The starting design was a 115-residue nanobody that sat against the strands and a neighbouring helix of its target, a HicB-like antitoxin domain-containing protein from Pseudomonadota. The structures and binding effects described here were all computed rather than measured, and could be mistaken.

Target sequence: MFLYIAIHKDAETGYGVTVPSLPGCFSYGNTLNQAIEEVKQAILFHIEGMLEDGKEPETNQPALETLITNPDYAGAQWFGIEVNIDHLTFKPERFNVSWPKYILNKVDTYVSQTHDTRSNFLAKAALERINRTEQNVGIAK

Starting nanobody: EVQLVESGGGLVQTGDSLRLSCAASGSISDDDAMAWFRQAPGKQRELVARVVVGGRTYYADFAKVRFTISRDTAKQTVYLQMSSLRPEDTAVYYCAVVQLPDFYWGQGTQVTVSS

Numbering runs sequentially along each chain, without an antibody scheme. Target Phe26 lay at the centre of the site, surrounded by the binder's Ala33, Ala35, Phe37, Arg50, Val98 and Phe103. On one side, CDR2 met the target helix at Phe45 and Gly49. On the other, CDR3 reached target His8, Thr18 and Tyr73.

The first trial was Val98Leu in CDR3, which in this model appeared to leave binding no better or worse. The longer side chain kept valine's contact with target Phe26 and also reached Thr18, while binder Pro101 lost target His8. The starting sequence remained the working design.

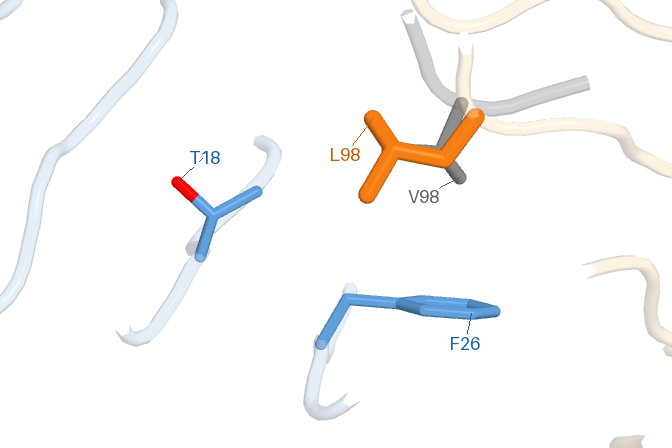
Val98Leu is shown by target Thr18 and Phe26, with the old side chain gray, the new one orange and target residues blue. The close-ups each come from a single predicted structure, whose polar contacts are dashed; the text counts only contacts that most of the models share.

Swapped into the working design, Ala35Val, Asp102Leu and Phe103Ser impaired predicted binding and were dropped. Binder Ala35 had rested on target Phe26, Asp102 had grazed target His8, and Phe103 had covered target Gly16, Phe26 and Tyr28. The variant could not be placed reliably. Taking a ring off that aromatic patch was a plausible cause, though the mutations were not tested separately.

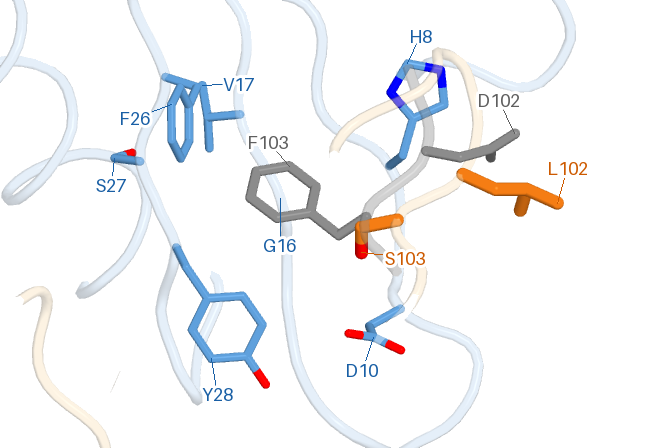
Phe103Ser and Asp102Leu are shown with target His8, Gly16, Phe26 and Tyr28.

The short version for Arg56Gln, Leu100Pro and Phe103Leu: predicted binding was worse, and the set was discarded. No dependable structure emerged. In CDR2, glutamine could not have kept arginine's salt bridge to target Asp53, and in CDR3, proline may have bent the loop where leucine had lain against target Thr18 and Tyr73.

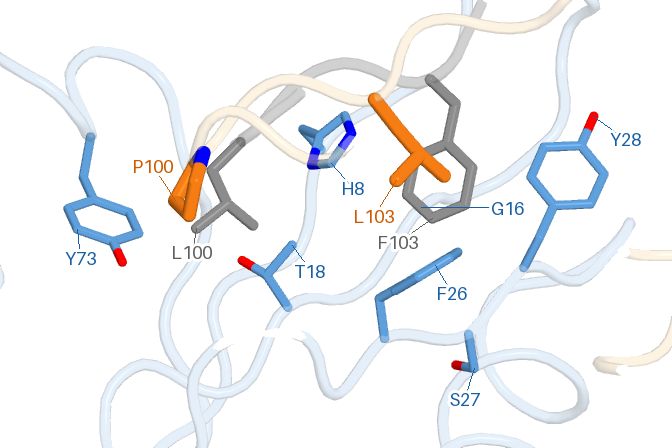
Phe103Leu and Leu100Pro are shown with target Thr18, Phe26, Tyr28 and Tyr73.

In the model, Asp102Arg with Phe103Leu appeared to improve binding, and both entered the working design. Where aspartate had only brushed target His8, arginine lay against it and hydrogen-bonded to the backbone of target Ala74. Binder Leu103 kept target Gly16 and Phe26 but gave up Tyr28, which binder Arg45 picked up as the nanobody shifted.

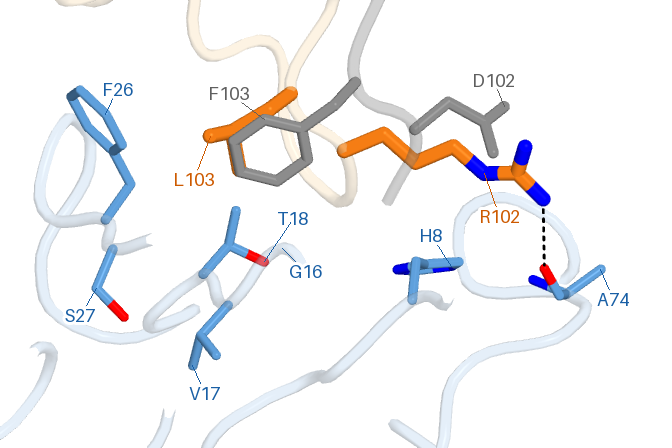
Phe103Leu and Asp102Arg are shown with target His8, Gly16, Phe26 and Ala74.

Put into the working design, the reversion Leu103Phe did not appreciably alter computed binding, so leucine stayed. Either side chain covered target Gly16 and Phe26. Since this variant differed from the start only by Asp102Arg, it pointed to the arginine as the source of the previous gain.

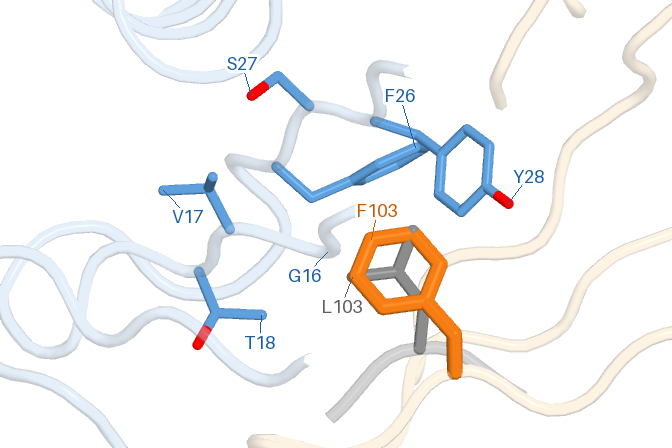
Leu103Phe is shown with target Gly16, Phe26 and Tyr28.

For Leu100Gln, the prediction was better binding, and it was kept. Leucine had simply touched target Thr18 and Pro20. Glutamine retained the Thr18 contact and added hydrogen bonds to target Tyr73 and to the backbone of target Val19 and Gly24. Its amide probably satisfied polar groups that a hydrocarbon could only cover.

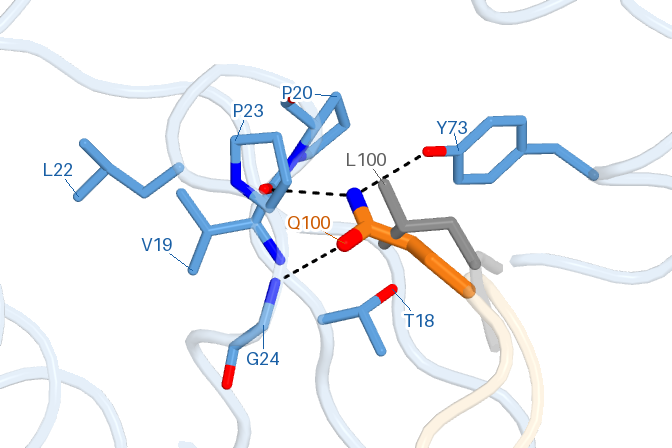
Leu100Gln is shown with target Thr18, Val19, Gly24 and Tyr73.

As modelled, Val98Phe seemed to leave binding about where it was, and valine stayed. The ring extended beyond target Phe26 to Thr18 and Gly24, while binder Ala33 lost target Gly24 and binder Leu103 lost target Gly16. As with leucine, extra reach here brought no clear return.

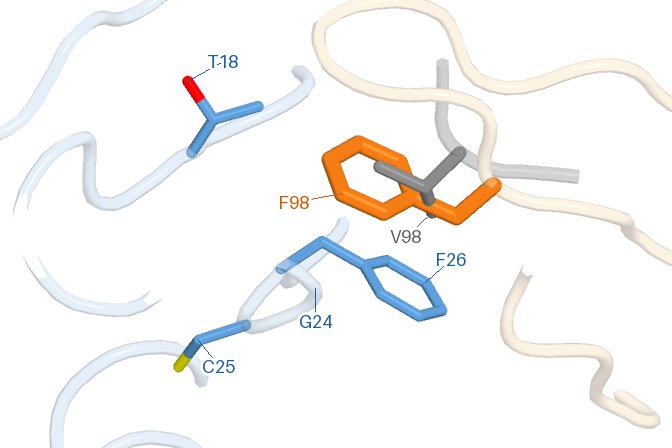
Val98Phe is shown with target Thr18, Gly24 and Phe26.

Introduced together, Val53Lys, Gly54Asp, Arg56Pro and Pro101Glu boosted predicted binding and were all carried forward. In CDR2, Lys53 made no lasting contact and Asp54 only skimmed target Lys55. Binder Pro56 gave up arginine's salt bridges to target Glu52 and Asp53 and settled on the helix at Phe45, His46 and Gly49.

In CDR3, Pro101 had leaned on target His8, Asp72 and Tyr73. Glutamate, which has the backbone NH that proline lacks, made backbone hydrogen bonds with target His8 and Thr18 and a side-chain bond to Thr18. The nanobody shifted again, and its Gln100 lost its bonds to the target backbone. Either loop could have supplied the gain.

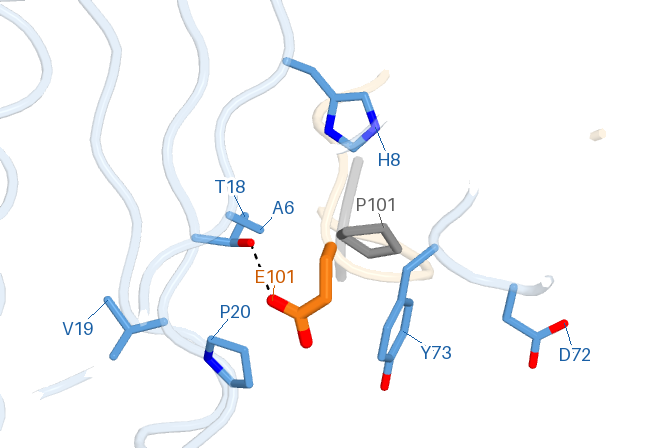
Pro101Glu is shown with target His8, Thr18, Pro20 and Tyr73.

The short version for Gly55Ser, Pro56Val, Tyr58Leu and Glu101Ile: binding was expected to be worse, and none was kept. Binder Ser55 gained a hydrogen bond to target Asp53 and Leu58 still met target Phe45, but Val56 held only Gly49 of the target helix. Binder Ile101 kept the backbone bond to target His8 and lost the bonds to Thr18. Thinner helix packing or the missing polar contacts could have been responsible.

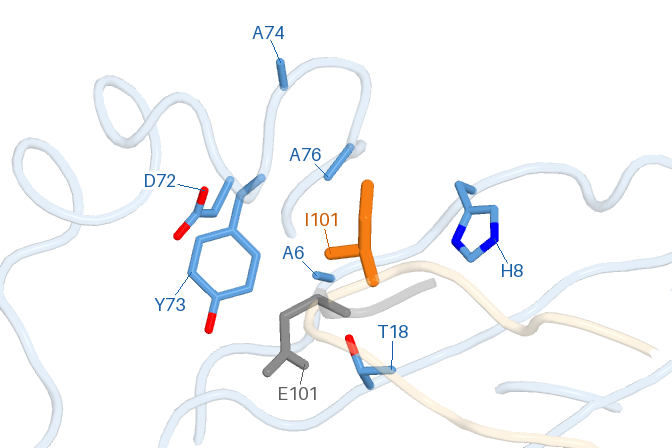
Glu101Ile is shown with target Ala6, His8, Thr18 and Tyr73.

In this model, Arg50Tyr, Val52Thr, Thr57Val and Leu103His appeared to leave the nanobody far worse at binding, and they were rejected. Binder Arg50 and Leu103 had both pressed on target Phe26, Val52 had met target Gly24, and Thr57 had grazed target Phe45. The new complex was too uncertain to interpret, although disturbance around target Phe26 was a reasonable suspicion.

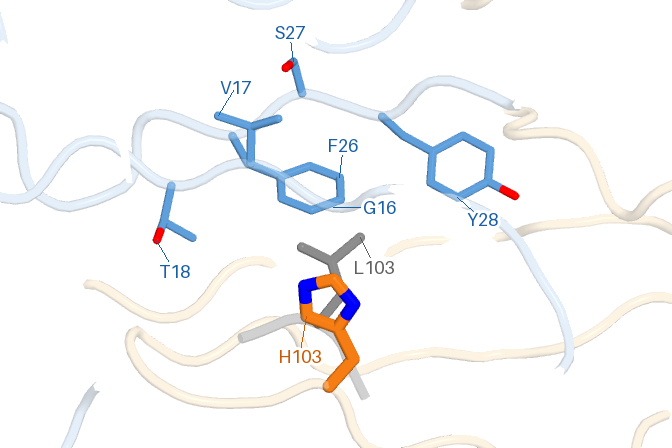
Leu103His is shown with target Gly16, Phe26 and Tyr28.

Swapped into the working design, Glu101Arg and Leu103Tyr severely impaired computed binding and were set aside. Arginine exchanged glutamate's bonds to target Thr18 for bonds to the backbone of Pro71 and Asp72. Tyrosine still covered target Phe26 and Tyr28, and added bonds to the backbone of Val17 and Ser27. These contacts did not explain so large a fall.

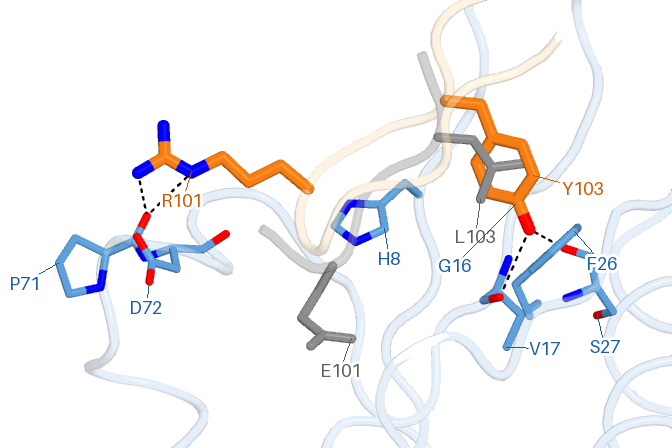
Glu101Arg and Leu103Tyr are shown with target Val17, Phe26, Ser27, Pro71 and Asp72.

For Arg50Phe alone, the prediction was far worse binding, so arginine stayed. It had lain against target Phe26, and with phenylalanine there the nanobody had no well-defined position. Together with the earlier tyrosine variant, this suggested that a rigid ring could not stand in for the flexible, charged side chain.

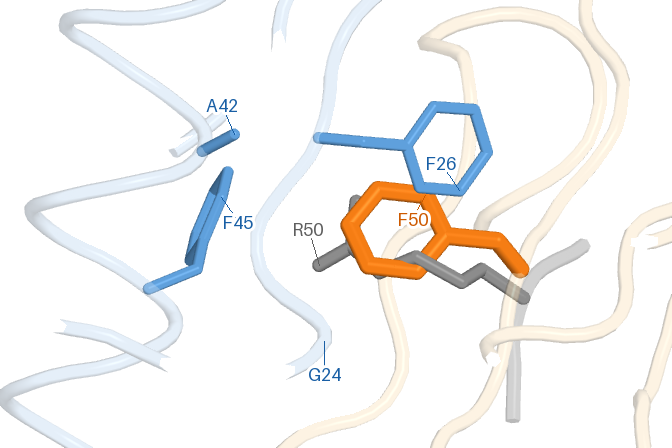
Arg50Phe is shown with target Phe26, Ala42 and Phe45.

In the model, Gly55Ile appeared to strengthen binding, and it joined the working design. Glycine had scarcely reached target His46, whereas isoleucine lay across Phe45, His46 and Met50, and binder Pro56 released target His46. The gain probably came from covering a largely hydrophobic stretch of the helix.

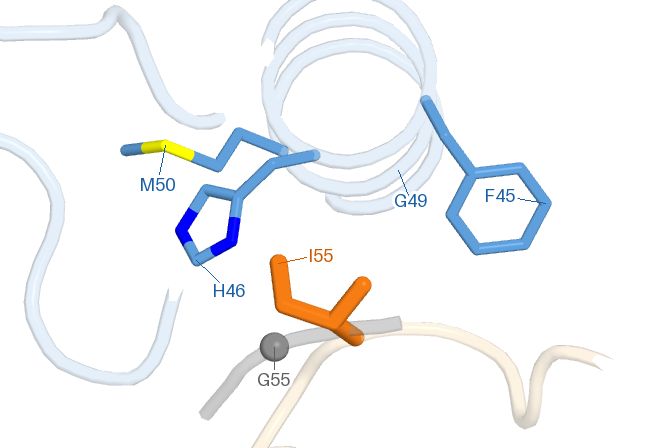
Gly55Ile is shown with target Phe45, His46, Gly49 and Met50.

Added to the working design, Ser29Phe, Met34Ile and Val98Leu improved predicted binding and were retained. Neither CDR1 position, 29 or 34, touched the target consistently before or after. Binder Leu98 spread from target Phe26 onto Thr18 and Gly24, while binder Glu101 lost its backbone bond to target Thr18. Val98Leu had been neutral in the starting design, so either its new surroundings suited it or the CDR1 mutations helped indirectly.

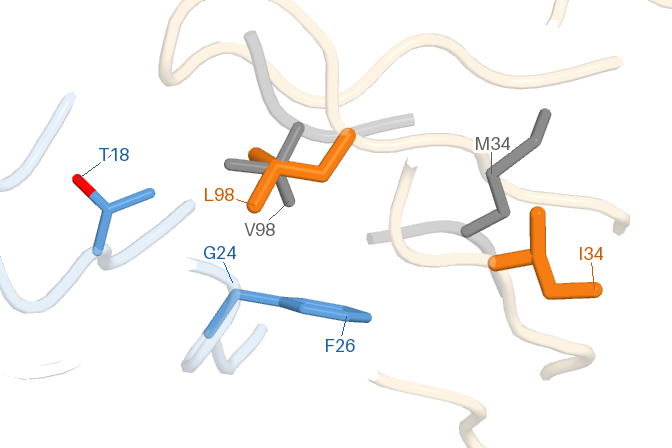
Val98Leu and Met34Ile are shown with target Thr18, Gly24 and Phe26.

The short version for Val52Ile, Thr57Pro, Gln100Arg and Glu101Pro: predicted binding was far worse, and all were dropped. Binder Ile52 added target His46 to its Gly24 contact, while binder positions 57 and 100 stayed marginal. Binder Pro101 lacked glutamate's hydrogen bond to target Tyr73, and framework Arg45 lost its backbone bonds to target Asn30 and Gln34. Those losses, or strain from the prolines, may have been the cause.

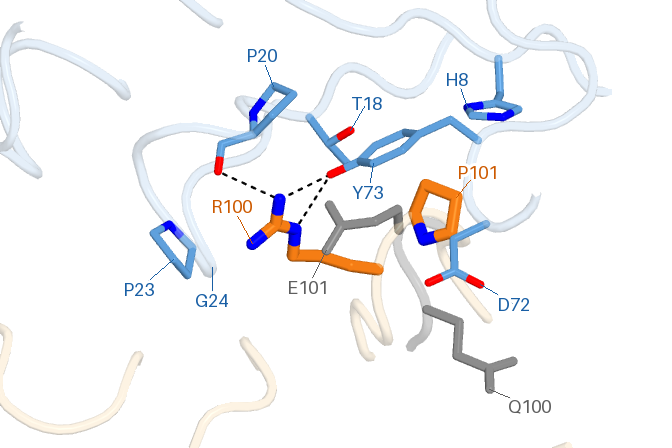
Glu101Pro and Gln100Arg are shown with target His8, Pro23, Asp72 and Tyr73.

As modelled, Asp54Ser seemed to make binding neither better nor worse, and aspartate stayed. Both residues only brushed target Lys55, with serine also grazing Asp53, which fitted a position on the rim of the interface.

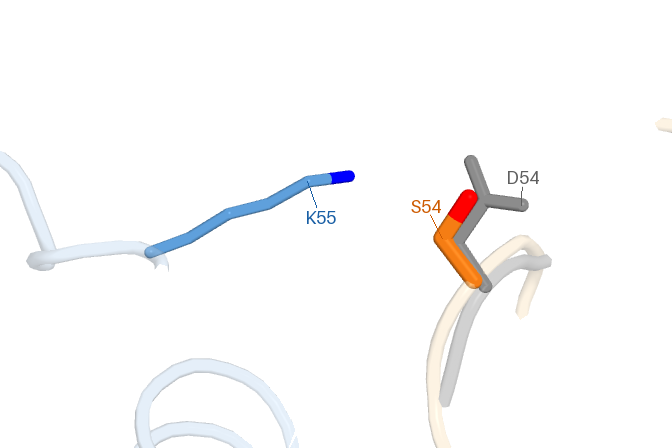
Asp54Ser is shown with target Lys55.

The best design overall carried Ser29Phe, Met34Ile, Val53Lys, Gly54Asp, Gly55Ile, Arg56Pro, Val98Leu, Leu100Gln, Pro101Glu, Asp102Arg and Phe103Leu. It was predicted to bind far better than the start, through a confidently modelled interface.

Final nanobody: EVQLVESGGGLVQTGDSLRLSCAASGSIFDDDAIAWFRQAPGKQRELVARVVKDIPTYYADFAKVRFTISRDTAKQTVYLQMSSLRPEDTAVYYCAVLQQERLYWGQGTQVTVSS

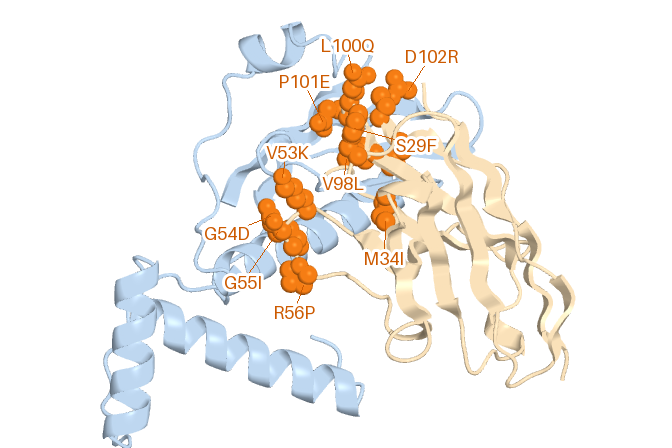
The final complex is shown with the target pale blue, the binder pale orange and side chains that differ from the start as orange spheres.

The predictions favored a binder that enclosed target Phe26 and Tyr28, using Ala33, Ala35, Phe37 and Arg50, a hydrophobic residue at 98, and leucine or phenylalanine at 103. Against the target helix they favored nonpolar packing from binder Ile55, alongside Pro56 and Tyr58, and the original salt bridge proved dispensable. In CDR3 they preferred Arg102 against target His8 and polar side chains nearby. Binder Gln100 helped on its own, although its hydrogen bonds did not persist, while Glu101, bonded to target Tyr73, was only ever tested with other mutations. The clearest thing to avoid was an aromatic ring at binder position 50. Polar side chains at 103, replacement of Glu101, and proline at 57 or 100 also accompanied worse predicted binding, but always in combinations that left the blame uncertain.